A tyrosine on a helix of the Devosia plasmid stabilization protein sat at the center of this binding site, with three side chains from an antibody's heavy chain gathered around it. The light chain lay alongside, over a largely nonpolar patch.

The target sequence: MTVTISEEAQGDLESIAYFIGMDNPLRAASFVEELVAHCHTLVDHPLRYPLVPDFEERNLRRMPYRGYSVFYQVTGKDVAVIHILNDARDHRTILES

The starting antibody Fv: VH: QVQLVQSGAEVKKPGSSVKVSCKASGGSISKSIISWVRQAPGQGLEWMGWIMPISGTTNYAQKFQGRVIITADESSNTAYMELNSLKSEDTAVYYCAKSDVVPSRSGGYYNADYLAIWGQGTMVTVSS VL: DIVLTQTPLSLPVSLGDQASISCRSSQSDSPLSPLPKIHWYLQKPGQSPKLLIYKTSNRASGVPDRFSGSGSGTDFTLKISRVEAEDLGVYFCSQNLNLLQVTFGAGTKLELK

Computed backbone of the complex, before any changes:
Amino acid sequence: MTVTISEEAQGDLESIAYFIGMDNPLRAASFVEELVAHCHTLVDHPLRYPLVPDFEERNLRRMPYRGYSVFYQVTGKDVAVIHILNDARDHRTILES
Amino acid sequence: QVQLVQSGAEVKKPGSSVKVSCKASGGSISKSIISWVRQAPGQGLEWMGWIMPISGTTNYAQKFQGRVIITADESSNTAYMELNSLKSEDTAVYYCAKSDVVPSRSGGYYNADYLAIWGQGTMVTVSS
Amino acid sequence: DIVLTQTPLSLPVSLGDQASISCRSSQSDSPLSPLPKIHWYLQKPGQSPKLLIYKTSNRASGVPDRFSGSGSGTDFTLKISRVEAEDLGVYFCSQNLNLLQVTFGAGTKLELK
Repeated sequence: MTVTISEEAQGDLESIAYFIGMDNPLRAASFVEELVAHCHTLVDHPLRYPLVPDFEERNLRRMPYRGYSVFYQVTGKDVAVIHILNDARDHRTILES
Repeated sequence: QVQLVQSGAEVKKPGSSVKVSCKASGGSISKSIISWVRQAPGQGLEWMGWIMPISGTTNYAQKFQGRVIITADESSNTAYMELNSLKSEDTAVYYCAKSDVVPSRSGGYYNADYLAIWGQGTMVTVSS
Repeated sequence: DIVLTQTPLSLPVSLGDQASISCRSSQSDSPLSPLPKIHWYLQKPGQSPKLLIYKTSNRASGVPDRFSGSGSGTDFTLKISRVEAEDLGVYFCSQNLNLLQVTFGAGTKLELK
């Protein structure tokens, strides 16, 4: 079983790092590390988080972490992290693209 | 096109300080990250730190922590690097370099962390 | 800290040769490993470094097609299909992760035999 962070999710992490880093670069770095580490916990019991409403047919799940949402898919033994977004944002438009 | 023009060469004695300026033209430094990188004669490139001019936030390489101060003045579109307690080992060419803040596809912004534009360099010689 | 190891440190060539320069990252299985990309700079004699390749494989504006970058994980390569005189100088790879640190390789000097 592998966990892969997509190019889109990597871009999300870069944006999170920039946003936090405007005031606190050490915290930006540490928080991105926390998010990535948390993504990799999905190697164990990846189905434990619920399907995203209205995206069930895409097998999209949401794992929360400290005001952020990790959106991911499980295919066989593999986990793909699709997006990592601040909870305050409107996720629907981003997820539909 | 953005250009970075640095202040002129300096000769310093050990124990003194130097302050190098880096003035941008053709664009504002406010939507940038300005890094300082040095190169001793015949040697490679050594990153010293960066500043985000919009917030004034800095981050310094551990080697220079406590000796380097990086600042920016948005009104003059100029960044500065000050290195204190100079030693002969600090003899080098000092570069400023700029990376851009880029809009992301998901509506945020990120640092394009590559150094797209470099100043011409400032030779600082530390000799007794 | 990330260490970038470039090989070779000196690469003597004849004009028209193909050249290949390697950059290896000491990046471990750390949580930061999915983010890093390698950038390449060329420093010609007496000049400032200039951006050549960004994000592993993208040529900067004005960089000729004879330059290409590739790689993934910890191993990255810069290739020059036909070396020209203006390509001579020192090539540096670089990596940055989340604004923490910019790291440079030691450089590869591309020089005539």

Residues are numbered sequentially along each chain. All structures and binding effects here were computed, and none was tested experimentally.

## Trial 1: Two smaller side chains

Heavy-chain M52V with light-chain N98T sharply decreased predicted affinity. Heavy-chain Met52 had rested against the target's Tyr18, Gly21 and Met22, while light-chain Asn98 only grazed target Ala29 and Val32. Valine may have been too short to replace methionine, but the variant could not be placed reliably, and either substitution could have been responsible.

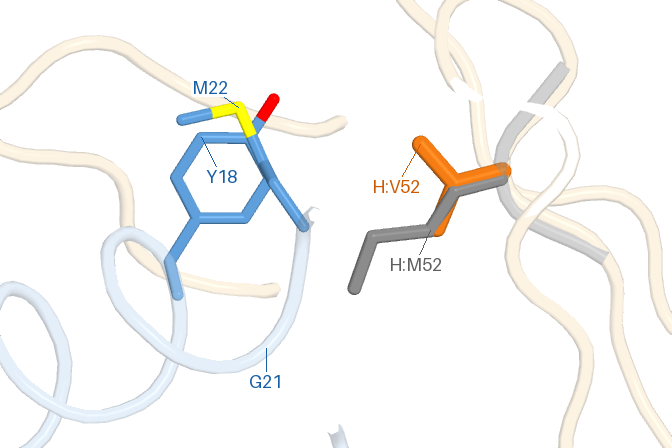
Heavy-chain M52V, overlaid on the earlier pose, with the old side chain gray, the new one orange, and target Tyr18, Gly21 and Met22 blue. In every panel, a dashed line is a polar contact in that particular model; the discussion ignores those that don't recur across predictions.

## Trial 2: Histidine and glutamine

Predicted affinity decreased steeply with heavy-chain T57H/Y109Q. Thr57 had hydrogen-bonded to the backbone of target Met22 and touched Pro25. Heavy-chain Tyr109 had leaned on target Tyr18, its backbone bonding to Ser15. With no trustworthy model of the new complex, the fate of those contacts was unclear.

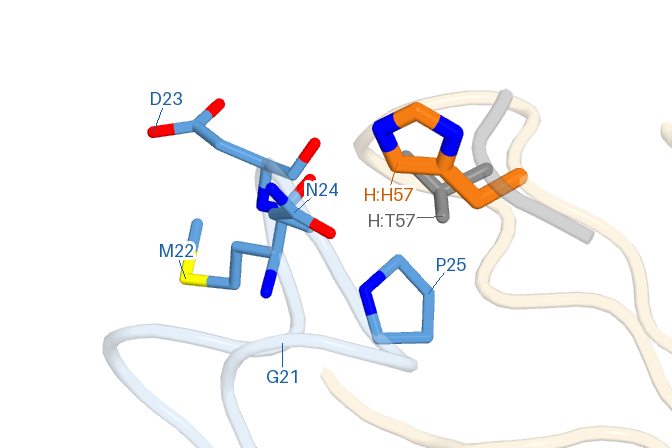
Heavy-chain T57H beside the target stretch from Gly21 to Pro25.

## Trial 3: Asparagine to leucine

Light-chain N98L increased predicted affinity and became the baseline. Where asparagine had skimmed target Ala29 and Val32, leucine settled against both and reached Ala17, which light-chain Leu99 now touched too. Leucine is close to asparagine in size but lacks its polar amide, so it probably suited this hydrophobic patch better.

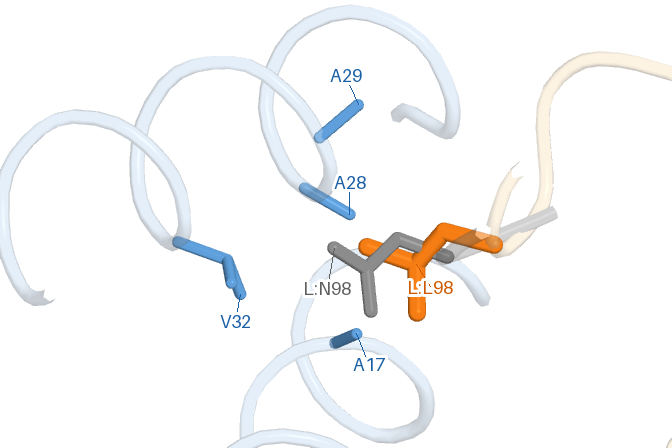
Light-chain N98L with target Ala17, Ala28, Ala29 and Val32.

## Trial 4: Prolines in and out

Together, heavy-chain Y109P and light-chain P34L/P36A increased predicted affinity, and all three were carried forward. Pro109 kept the tyrosine's contacts with target Ser15 and Tyr18. Leu34 touched target Ile5 as well as Gln10, while Ala36 made no lasting contact.

Elsewhere, heavy-chain Arg105 gained a salt bridge to target Glu8 and light-chain Pro31 met target Val36, though light-chain Leu35 left target Leu13. The new packing and charge pair may have helped, but no single substitution could be credited.

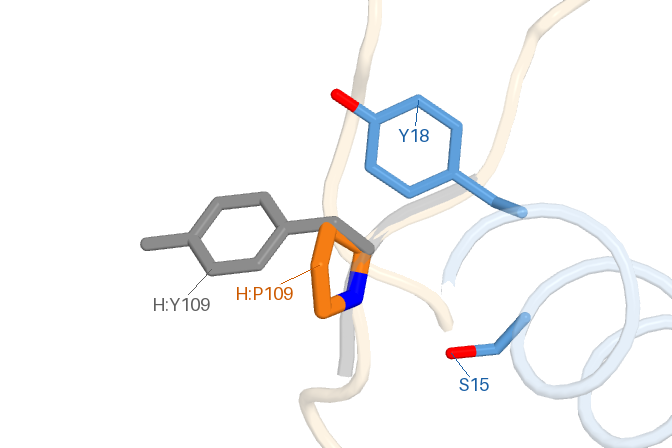
Heavy-chain Y109P with target Ser15 and Tyr18.

## Trial 5: Changes in three loops

Combining heavy-chain M52A/Y110N with light-chain L99I brought a large decrease in predicted affinity. Ala52 held on to target Met22 but lost Tyr18 and Gly21, and Asn110 only brushed target Glu14 and Ser15, where tyrosine had packed. Ile99 shifted from target Ala17 to Gly21 and Pro25. Shrinking two heavy-chain side chains plausibly left the helix poorly covered.

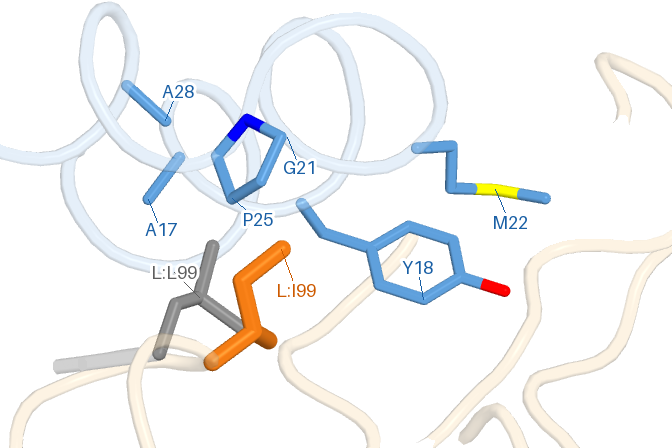
Light-chain L99I among target residues including Ala17, Gly21 and Pro25.

## Trial 6: One extra carbon

Light-chain V102I left predicted affinity essentially unchanged and was not kept. Neither valine nor isoleucine made steady contact with the target, so the extra carbon presumably had little to act on.

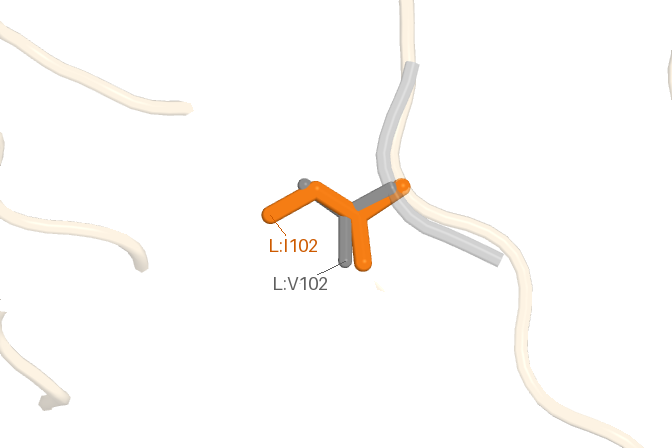
Light-chain V102I, with no target residue near enough to show.

## Trial 7: Two rings

Predicted affinity decreased when heavy-chain S55H was paired with light-chain L99F. His55 preserved serine's hydrogen bond to the target's Met22 backbone and added one to Asp23. However, Phe99 only grazed target Ala17 and Tyr18, whereas leucine had sat against Ala17, and light-chain Leu100 lost target Leu26. Poorer packing may have outweighed the extra bond.

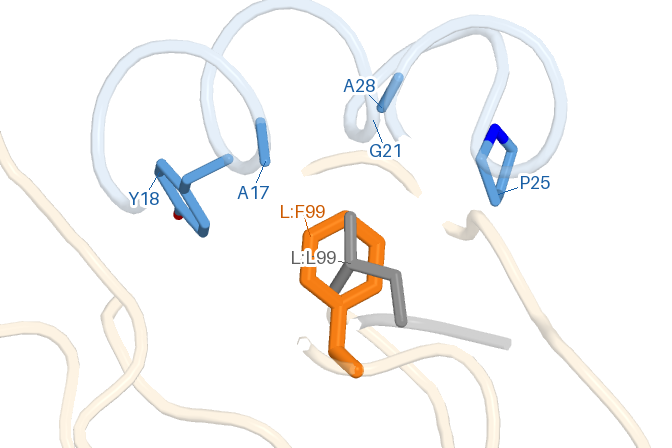
Light-chain L99F near target Ala17, Tyr18 and Gly21.

## Trial 8: Glycine and tyrosine

Heavy-chain D113G plus light-chain I38Y increased predicted affinity, and both joined the baseline. Neither position steadily touched the target before or after, so direct contacts did not explain the gain.

The light-chain loops may have resettled. Their Leu35 regained target Leu13, Leu98 reached target Glu14, and Leu99 moved from target Ala17 to Gly21, while Leu100 let go of target Leu26.

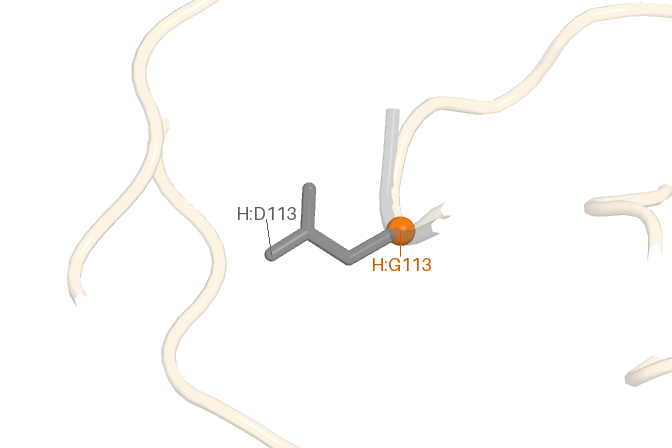
Heavy-chain D113G, with no target residue close enough to draw.

## Trial 9: Lysine to tyrosine

On its own, light-chain K37Y decreased predicted affinity. Lysine had hydrogen-bonded to target Gln10, whereas tyrosine bonded to and lay against Glu14. Heavy-chain Arg105 also switched its salt bridge from target Glu8 to Glu7. Losing the Gln10 bond, or a positive charge near this acidic helix, may have cost more than the new contacts returned.

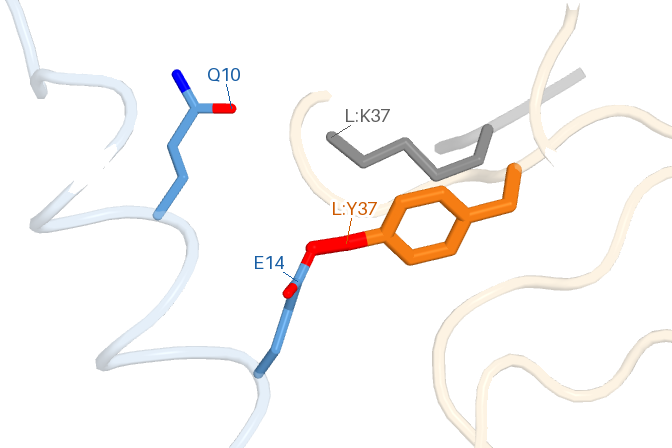
Light-chain K37Y with target Gln10 and Glu14.

## Trial 10: Proline, threonine and methionine

A steep decrease in predicted affinity followed heavy-chain S106P/P109T with light-chain L34M. Ser106 had hydrogen-bonded to target Asp12 and Arg89 and touched Ile94. Proline, which has neither a hydroxyl nor a backbone NH, kept none of this. Thr109 lost the bond to target Ser15 and the packing against Tyr18, while Met34 retained leucine's partners. The heavy-chain substitutions therefore seemed the likelier cause.

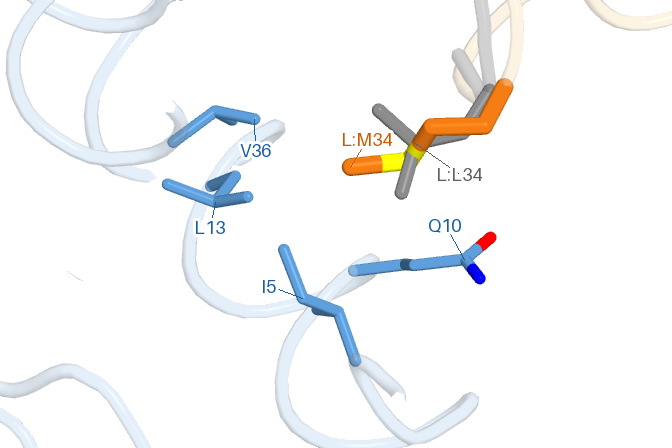
Light-chain L34M with target Ile5, Gln10, Leu13 and Val36.

## Trial 11: Two positive charges

Heavy-chain S106R and light-chain L99K together greatly decreased predicted affinity. Arg106 kept a backbone bond to target Arg89 and reached Glu8 and Ser97, but lost serine's side-chain bonds to Asp12 and Arg89. Lys99 gave up leucine's contact with target Gly21. Long, charged side chains probably fit poorly at one or both sites.

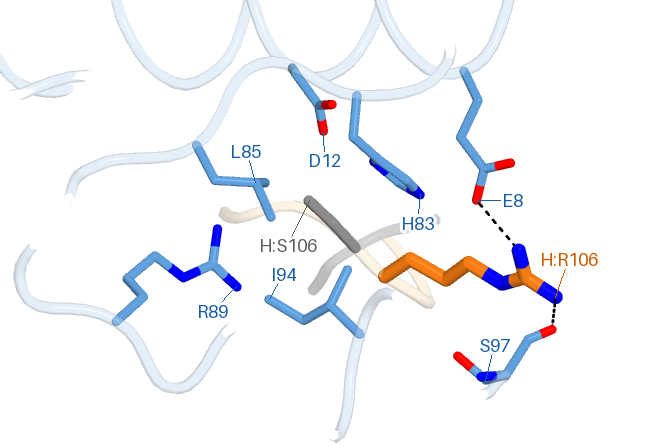
Heavy-chain S106R among target residues including Glu8, Asp12, Arg89 and Ser97.

## Trial 12: Adjacent positions

Predicted affinity held about level with heavy-chain P109L/Y110R, and the baseline stayed. Leu109 reproduced proline's contacts with target Ser15 and Tyr18. Arg110 formed a salt bridge to target Glu14 but lost tyrosine's contact with Ser15. The cost of drawing charged groups out of water may have offset their attraction.

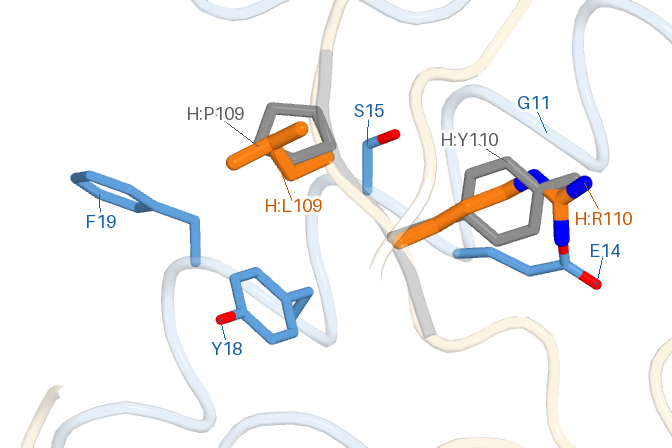
Heavy-chain P109L/Y110R near target Glu14, Ser15 and Tyr18.

## Trial 13: Glycine to glutamate

Heavy-chain G108E made little difference to predicted affinity and was not adopted. Glycine had scarcely met target Ser15 and Arg89, while glutamate made a backbone bond to the first and a salt bridge to the second. These added contacts did not explain the flat result, though desolvation or lost flexibility could have canceled them.

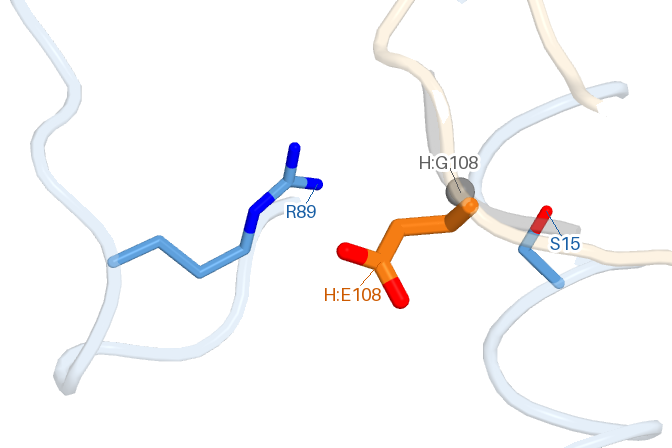
Heavy-chain G108E with target Ser15 and Arg89.

## Trial 14: Three negative charges

With heavy-chain T57E/S106D and light-chain L35D, predicted affinity decreased sharply. No dependable binding arrangement emerged, leaving only the old contacts as clues. Thr57 had bonded to target Met22, Ser106 to target Asp12 and Arg89, and Leu35 had covered target Gln10 and Leu13. A carboxylate could have been repelled by Asp12 or been costly to bury against Leu13.

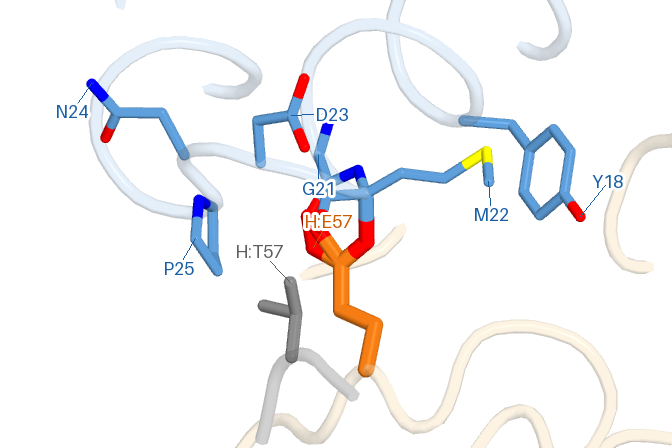
Heavy-chain T57E near target Met22, Asp23 and Pro25.

## Trial 15: Replacing two prolines

Heavy-chain P109H with light-chain P31E left predicted affinity much as it was, and neither was kept. His109 maintained the contacts with target Ser15 and Tyr18. Glu31 retained target Glu33 and Val36 and added Ala37, while heavy-chain Ser106 lost a hydrogen bond to target Arg89. Gains and losses may have balanced.

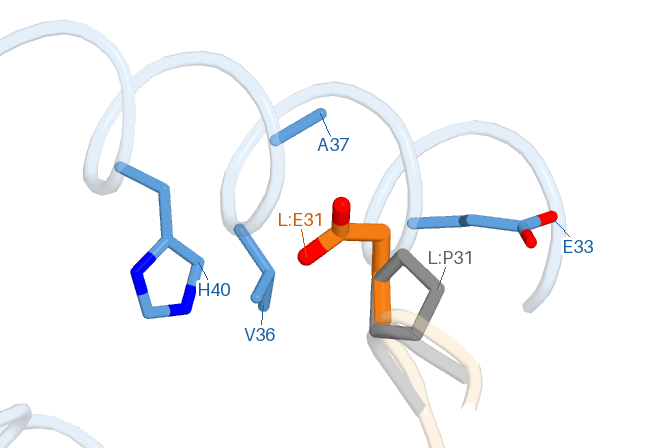
Light-chain P31E with target Glu33, Val36, Ala37 and His40.

## What the predictions favored

The best design came from trial 8 and carried heavy-chain Y109P/D113G and light-chain P34L/P36A/I38Y/N98L. Its predicted affinity was far above that of the starting antibody, and its interface was modeled with confidence.

Its sequence: VH: QVQLVQSGAEVKKPGSSVKVSCKASGGSISKSIISWVRQAPGQGLEWMGWIMPISGTTNYAQKFQGRVIITADESSNTAYMELNSLKSEDTAVYYCAKSDVVPSRSGGPYNAGYLAIWGQGTMVTVSS VL: DIVLTQTPLSLPVSLGDQASISCRSSQSDSPLSLLAKYHWYLQKPGQSPKLLIYKTSNRASGVPDRFSGSGSGTDFTLKISRVEAEDLGVYFCSQNLLLLQVTFGAGTKLELK

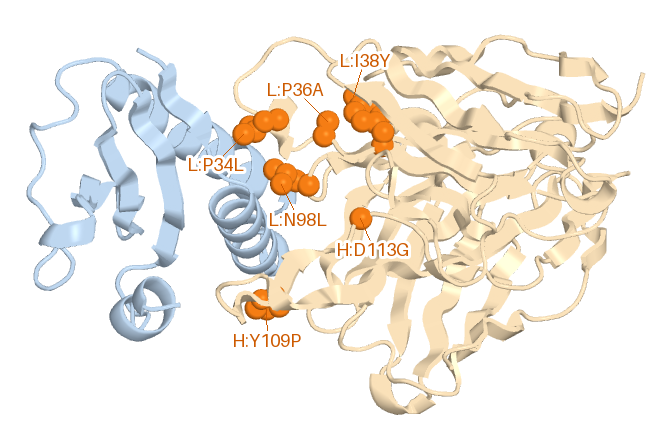
The final complex, with the target pale blue, the antibody pale orange and the changed side chains as orange spheres.

On the light chain, the predictions favored aliphatic side chains. The clearest case was Leu98 against target Ala17, Ala29 and Val32. Light-chain Leu34 and Leu35 extended that coverage to target Ile5, Leu13 and Val36, while Lys37 was preferred to tyrosine beside target Gln10.

On the heavy chain, they favored keeping the long Met52 against target Tyr18, small hydroxyl side chains at 55 and 57 by the target's Met22 backbone, and Ser106 at target Asp12 and Arg89, although these positions were changed only in combinations. Heavy-chain position 109 was more permissive, with tyrosine, proline, leucine and histidine all holding target Ser15 and Tyr18.

The models argued against shortening heavy-chain Met52, replacing heavy-chain Ser106, or putting charges in place of light-chain Leu35 and Leu99. Extra salt bridges did not reliably raise predicted affinity. The favored pattern was close nonpolar packing with the existing hydrogen bonds largely preserved.